The target was a putative pre-16S rRNA nuclease from Candidatus Saccharibacteria.

Target sequence: MKQLERLMALDVGARRIGVAFGDNEVRLASPAKAVENDGQALAEICRLVVNHRIKTVVVGLPRNAEGLETKQSEYCRQFADDLGDAMSVNSIRDVEVVFQDESLTSVQAEAMLRRDKKHFKEQMLRDGTLDSQAAVVILTDYLGGVK

Starting minibinder sequence: DVVVINRRFGRPVYVYVSRRRGRKYFWFYDDDGRLLAVLRVDDPNAEITRDDFDRLRRFLRRYPRYRRYLR

This is the structural model for those sequences.
């Protein structure tokens, strides 16, 4: 890595798409507001790619307990293809779309803080990041793997 | 489990450790429970260090929404 490059991870769900941002220098990932998975989702993701100067989009690819792809994995691959087409149509160049295998770990955030569970969950719901925890781990794992 | 509270930020930063499939993660939260960032640790026996917090500070500096954590 010769230069700071920004990455975005996507956790594609039926209703919401979790979003995380990170970079190749410090290799940390942070949650962002999830995107609604509707007819405007691809356009919104393209806007995020441009506004955040993203060079790599990491799409999470779930696998079952046997390590095999599932119907959800097929959906994620199709979403990535559609995103590639949307970026091409919007003249977004030099952005790579890659996959990261993994299911995500739950975090007991309220046990870590002096706040009750309800307050913590309400805070994440208010800022829209509750649905992005999976994307954070997807990106964190990707960054850890590239060394 | 909460491992460390770092008070050298503009607000206290709490570190939570989790593990999945042999991987270890440091989760950084503020005192209101907002998740700031996550770091995957290559060595499952490694403890969090000052260098990890310096990396977090560099990361937060890149985003205007985290400005209040740098004072």
């Amino acid at each position: 890595m010769k230069q700071l490059e920004r990455l975005m991870a996507l956790d594609v769900g039926a209703r919401r798409i979790g979003v995380a941002f990170g970079d190749n220098e410090v290799r940390l990932a942070s949650p962002a507001k999830a995107v609604e998975n509707d007819g405007q989702a691809l356009a919104e993701i393209c806007r995020l790619v441009v506004n955040h100067r993203i060079k790599t989009v990491v799409v999470g690819l779930p696998r079952n307990a046997e390590g095999l792809e599932t119907k959800q994995s097929e959906y994620c691959r199709q979403f990535a293809d559609d995103l590639g087409d949307a970026m091409s149509v919007n003249s977004i160049r030099d952005v790579e779309v890659v996959f990261q295998d993994e299911s995500l770990t739950s975090v007991q955030a309220e046990a870590m803080l002096r706040r009750d569970k309800k307050h913590f969950k309400e805070q994440m719901l208010r800022d829209g990041t509750l649905d992005s925890q999976a994307a954070v781990v997807i990106l964190t794992d990707y960054l850890g793997g590239v060394k | 489990d909460v491992v460390v509270i770092n008070r050298r930020f503009g607000r206290p930063v709490y570190v939570y450790v989790s593990r999945r499939r042999g991987r270890k993660y440091f989760w950084f939260y503020d005192d209101d429970g907002r998740l700031l960032a996550v770091l995957r640790v290559d060595d499952p026996n490694a403890e969090i260090t000052r260098d990890d917090f310096d990396r977090l500070r560099r990361f937060l500096r890149r985003y205007p929404r985290y400005r209040r954590y740098l004072r």

Every gain or loss described here, like every structure, was a computational estimate and not a measurement.

The first mutant combined F28K and Y29W, and the prediction was that they greatly weakened binding. In the starting design, binder Phe28 had rested against target Leu28, and binder Tyr29 against target Met112, Leu113 and Phe120. No reliable bound structure emerged. A charge beside a leucine was a plausible problem, though the bulkier tryptophan could also have contributed.

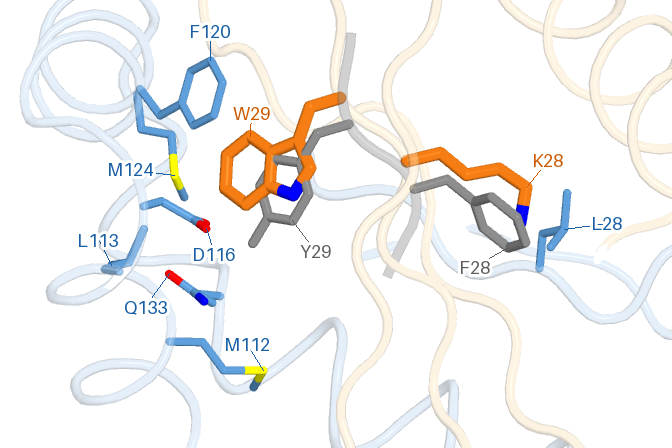
Y29W and F28K near target Leu28, Met112 and Phe120, with old side chains in gray, new ones in orange and target residues in blue. Here and below, any dashes link polar atoms that lie close in one sampled model; the text follows the consensus of the predictions, so the two can differ.

L35F, F59L and Y63H rendered the binder far less potent in the model. Binder Leu35 had touched target Pro31, and binder Tyr63 target Phe21, while Phe59 on the binder's helix had covered target Gly22, Val26, Leu28, Ala29 and Ser30. The mutant could not be placed with confidence, perhaps because leucine covered that patch less well than a ring.

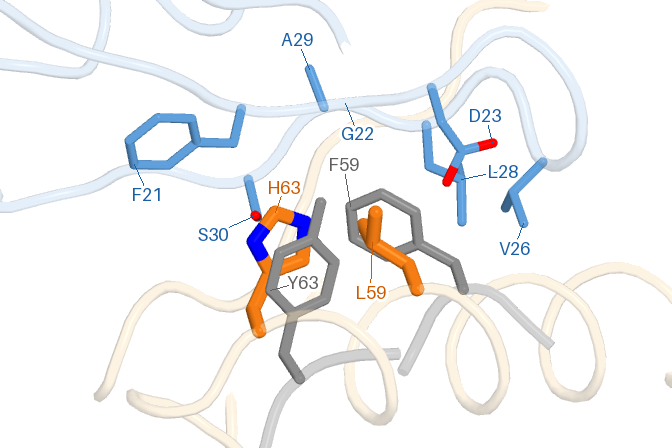
F59L and Y63H beside target Phe21, Val26, Leu28 and Ser30.

Two strand replacements, W27H and L39I, were made next, and the computed outcome was a steep decline. Binder Ile39 still met target Leu28, but His27 reached only target Met112, where tryptophan had also reached Val137. A polar ring may have suited this greasy surface poorly, although the branching of isoleucine could not be ruled out.

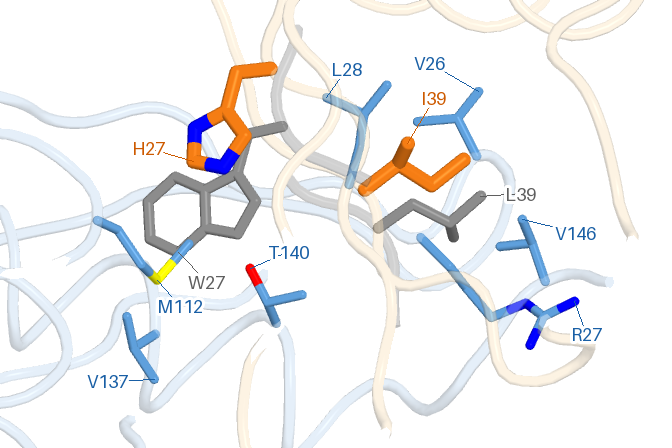
L39I and W27H with target Leu28, Met112 and Val137.

The F28L, R34E and R55Y mutant was predicted to be a much worse binder than the incumbent, still the starting design. Besides shrinking the side chain facing target Leu28, it removed binder Arg34's salt bridge to target Asp127 and binder Arg55's hydrogen bond to the backbone of target Val26. Glutamate might have repelled Asp127, but there was no dependable structure to check.

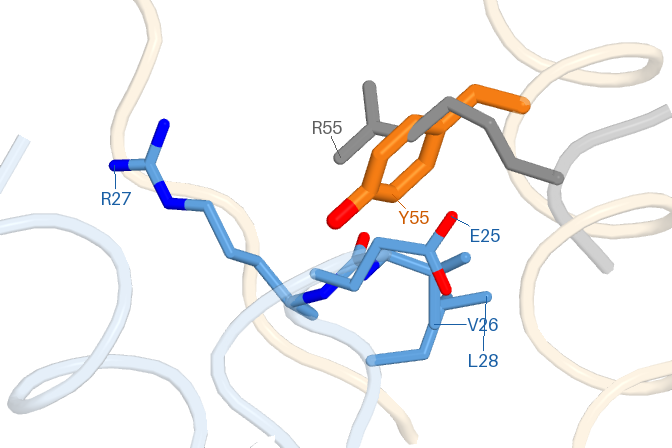
R55Y, overlaid on the incumbent's pose, near target Glu25, Val26 and Leu28.

Engineered into the incumbent, Y25D, L39I and Y63R sharply loosened modelled binding. Binder Tyr25 had lain against target Thr140 and hydrogen-bonded to Asp141, so an aspartate there probably set like charges together. The other replacements altered the partners of target Leu28 and Phe21, and the mutant's placement was uncertain.

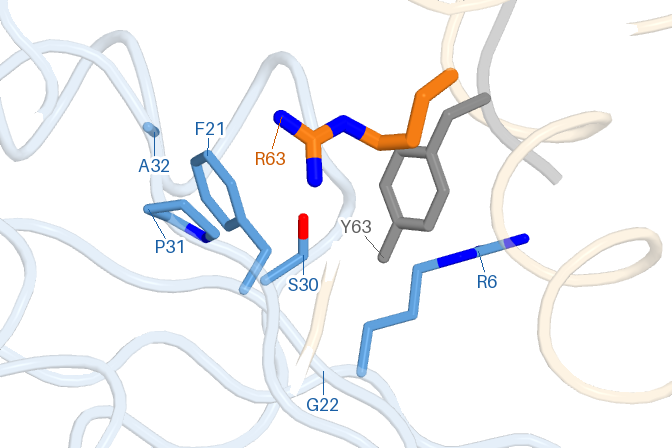
Y63R near target Arg6, Phe21 and Gly22.

With Y16K, R20S and L36A, the expectation was much weaker binding. Binder Tyr16 had leaned on target Met112, while binder Arg20 had touched target Leu104 and hydrogen-bonded to the backbone of Ser103. Binder Leu36 had bonded to target Ser30 through its main chain, which alanine could in principle also do. No convincing complex formed, leaving the cause open.

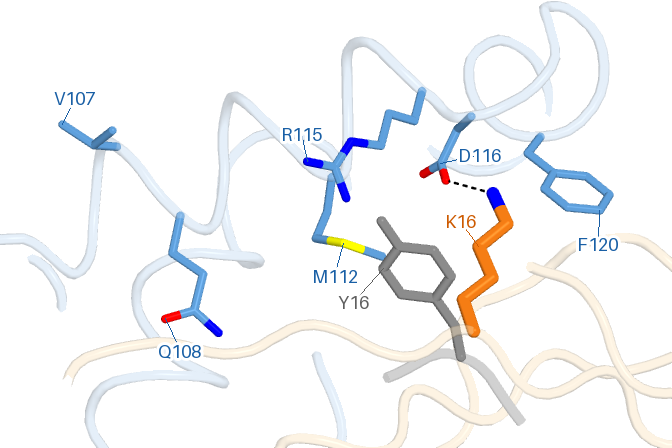
Y16K beside target Gln108, Met112 and Arg115.

R20D, R23K, L36V and R55A left the binder far less potent by prediction. Binder Val36 kept the main-chain bond to target Ser30, but Asp20 and Lys23 found no lasting partners, giving up links to target Ser103 and Asp141. Binder Ala55 could not bond to target Val26 as arginine had. New contacts from the loop after the binder's helix apparently did not compensate.

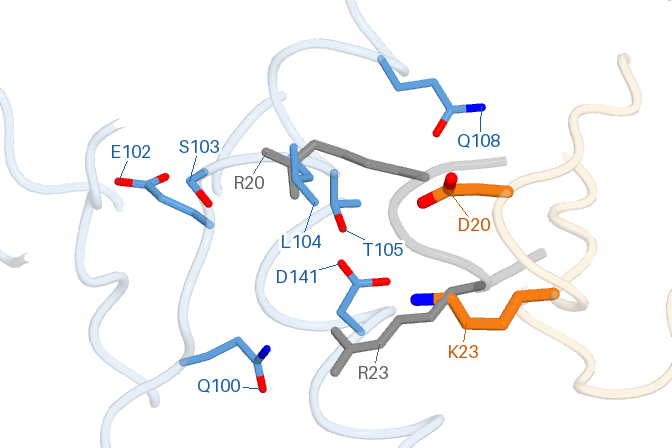
R20D and R23K with target Ser103, Leu104 and Asp141.

The binder then received V38R and R55F, and predicted binding fell steeply, with no trustworthy pose. Binder Val38 had paired backbone to backbone with target Ala29 while tucking its side chain against target Val136 and Thr140. That spot probably had little room for a long, charged arginine, and phenylalanine at binder position 55 had no side-chain hydrogen bond to offer.

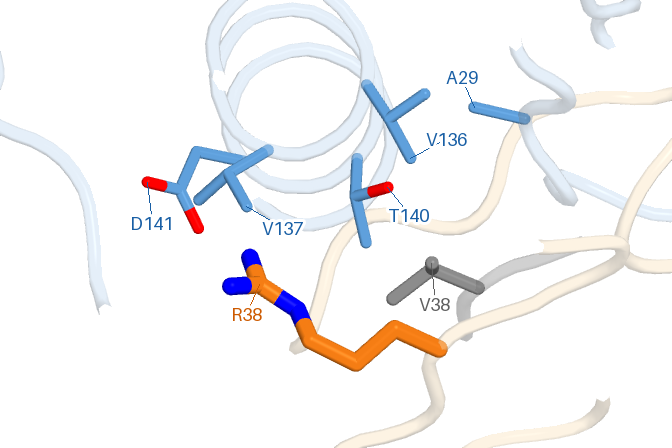
V38R, overlaid on the incumbent's pose, among target Ala29, Val136 and Thr140.

The R20M, Y25L and R40A mutant was computed to be a worse binder than the incumbent, by a smaller margin than its predecessors. Binder Met20 settled against target Gln108, Val137 and Asp141, but Leu25 and Ala40 only grazed the target and lost their positions' polar bonds to Asp141. Binder Arg21 gained salt bridges to target Asp101 and Asp141, which may have softened the loss.

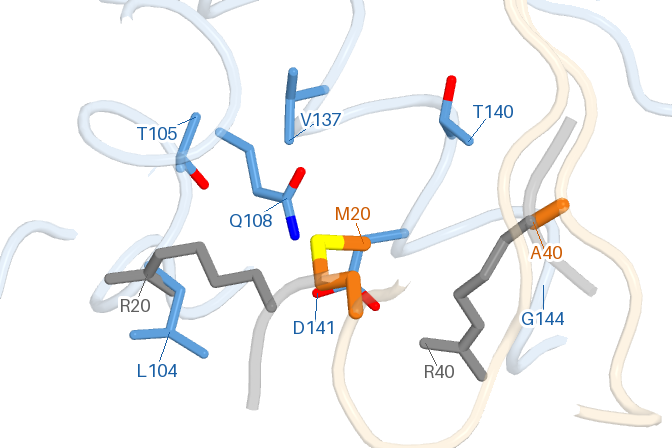
R20M and R40A near target Gln108, Val137, Asp141 and Gly144.

Built into the incumbent, W27L and Y29Q tightened predicted binding, and both were carried forward. Each smaller side chain touched less: binder Leu27 kept target Met112, and binder Gln29 kept target Phe120. Elsewhere, binder Tyr25, Leu39 and Arg40 picked up target Met112, Val146 and Gly145, respectively, while binder Arg58 lost its salt bridge to target Glu25. The binder may have reseated itself, since the local contacts did not explain the gain.

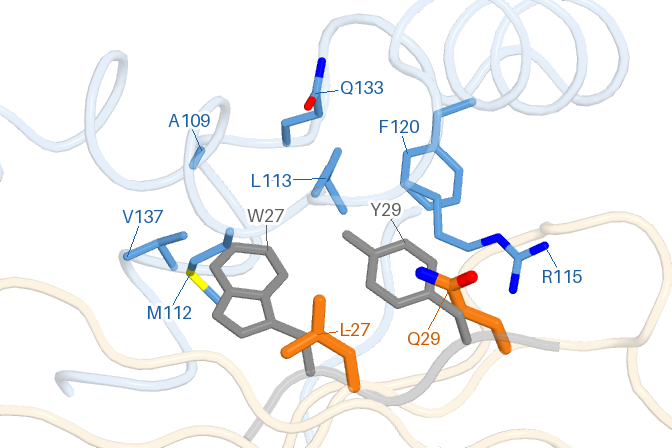
Y29Q and W27L beside target Met112, Leu113, Phe120 and Val137.

For F26Y, L27I, R55D and F59N, the forecast was much weaker binding than the new incumbent's, with no well-defined complex. Binder Phe26 had only brushed target Lys147, and binder Leu27 had met target Met112. The helix replacements seemed likelier culprits, since they put short polar groups where Arg55 and Phe59 had covered the target's hydrophobic Val26 and Leu28.

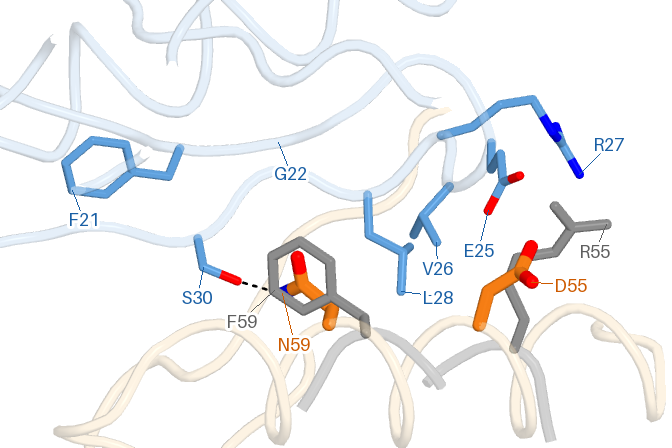
F59N and R55D with target Glu25, Val26, Leu28 and Ser30.

E47Q and T49L rendered the modelled binder far less potent and left its pose unresolved. In this binder loop, Glu47 had made a main-chain hydrogen bond to target Lys147, which Thr49 scarcely reached. Such slender contacts did not explain so large a drop.

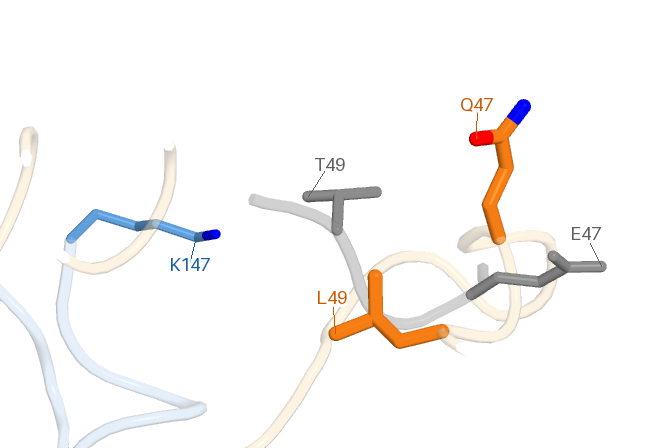
E47Q and T49L near target Lys147.

Three conservative replacements, R23K, F28I and R40K, were made, and the predicted outcome was a large decline. Both lysines kept salt bridges to target Asp141, but binder Lys40 lacked arginine's bond to that residue's backbone, and binder Ile28 almost lost touch with target Leu28. Loop contacts with target Lys147 also vanished, and binder Arg62 came close to the like-charged target Arg6. Preserving charge was evidently not enough.

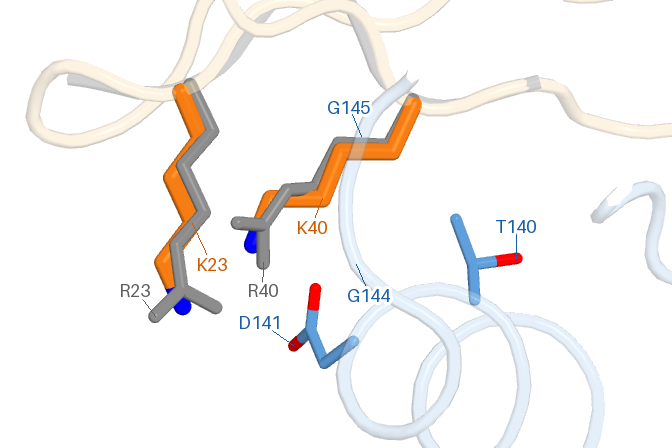
R40K and R23K beside target Thr140, Asp141 and Gly144.

The Y16E, R34T and T49D mutant was expected to bind far worse than the incumbent. Binder Glu16 lost the tyrosine's hydrogen bond and packing with target Arg115, binder Thr34 could not replace the salt bridge to target Asp127, and Asp49 found no stable partner. Contacts with target Gly145 and Val146 slipped too, suggesting damage spread across the interface.

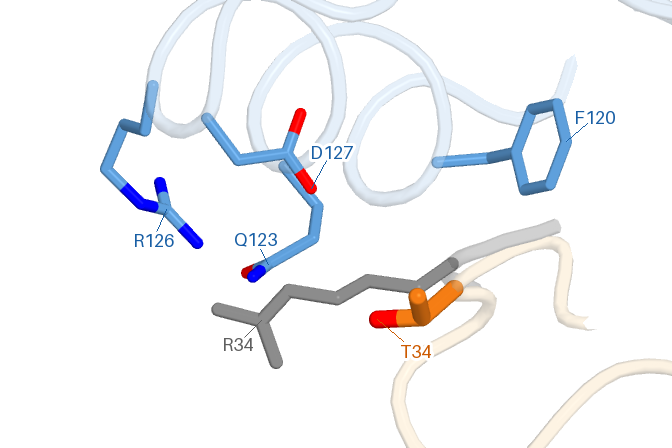
R34T near target Phe120, Gln123 and Asp127.

Introduced together, L27W, L56F, R58E and F59H tightened computed binding, and this mutant became the incumbent. The restored binder Trp27 spanned target Ala109, Met112 and Val137. On the binder's helix, Phe56 pressed against target Leu28, which leucine had hardly reached, and Glu58 stayed against target Val26. Binder His59 gave up target Gly22 and Val26 but kept a ring on Leu28 and added a hydrogen bond to Ser30. Fuller packing and that bond plausibly helped, though no replacement was tested alone.

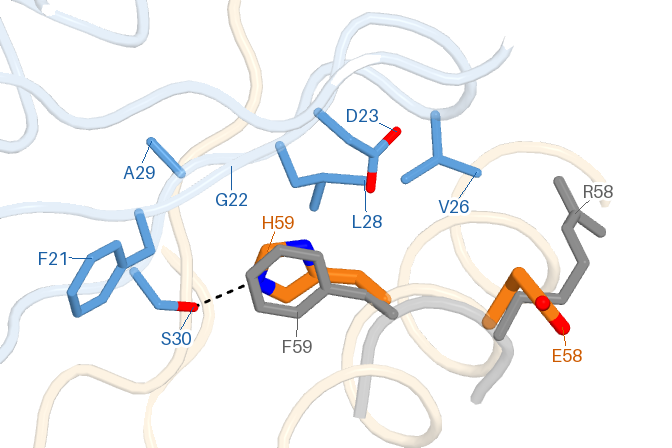
F59H and R58E with target Val26, Leu28, Ala29 and Ser30.

The estimate for R40S, D42S and Y66F was that they strengthened binding, and all three were kept. The serines surrendered salt bridges to target Asp141 and Lys147, while binder Phe66 stayed against target Ser30. Binder Arg23 traded its own salt bridge to Asp141 for packing and a backbone hydrogen bond at target Gly144. Exposed salt bridges often contribute little, but the contacts offered no clear reason for an improvement.

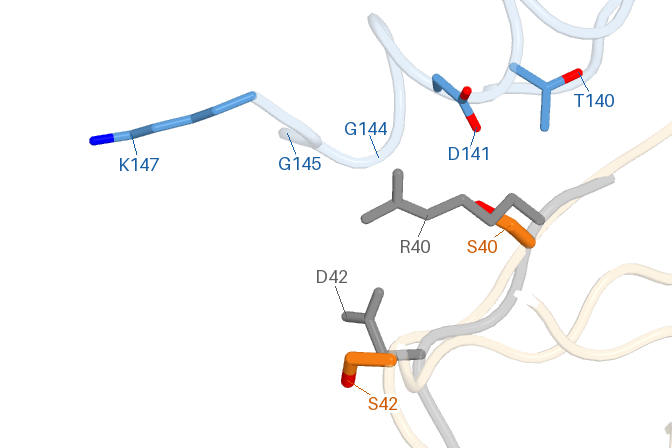
R40S and D42S near target Asp141, Gly144 and Lys147.

V2W, F28L, Q29I and V38Y made the binder far less potent than that incumbent in the prediction, and no credible pose was found. Binder Val2 and Gln29 had only skimmed the target between Met112 and Arg115. More probably, the trouble came from losing the ring against target Leu28 or crowding a tyrosine against target Val136 and Thr140.

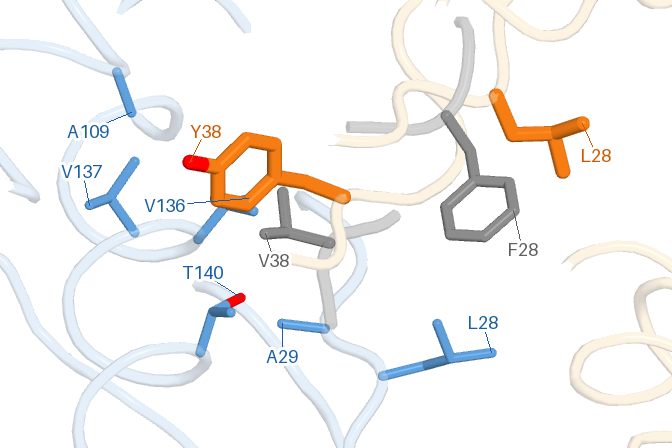
V38Y and F28L among target Leu28, Ala29, Val136 and Thr140.

The best design overall therefore carried Y29Q, R40S, D42S, L56F, R58E, F59H and Y66F, with binder position 27 back at tryptophan. It was predicted to bind far better than the start, through a confidently modelled interface.

Final sequence: DVVVINRRFGRPVYVYVSRRRGRKYFWFQDDDGRLLAVLSVSDPNAEITRDDFDRFREHLRRYPRFRRYLR

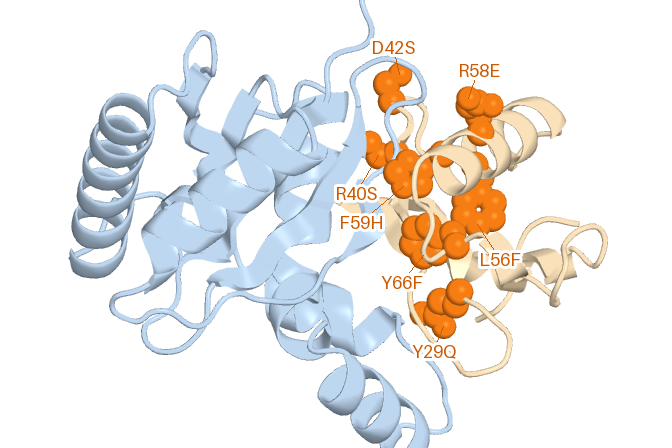
The whole final complex, with the target in pale blue, the binder in pale orange and side chains that differ from the start as orange spheres.

Taken together, the predictions favored a binder strand that hydrogen-bonded to target Ala29 and Ser30 through the main chain of positions 38 and 36, with a compact valine at 38 facing target Val136 and Thr140. They favored surrounding target Leu28 with binder Phe28, Ala37, Leu39 and Phe56, plus a ring at 59, where histidine could also bond to Ser30. Target Met112 was suited by tryptophan or leucine at binder position 27. Around this core, the best design retained binder Tyr16 for target Arg115, Arg20 and Tyr25 for target Asp141, Arg34 for target Asp127, and Arg55 for the backbone of target Val26. Smaller polar side chains were acceptable at binder positions 29, 40 and 42.

The predictions disfavored mutants that removed the ring at binder position 28, enlarged 38, put leucine or asparagine at 59, put histidine or isoleucine at 27, or replaced those retained arginines and tyrosines. Because every mutant carried several replacements, these preferences remained inferences from combinations.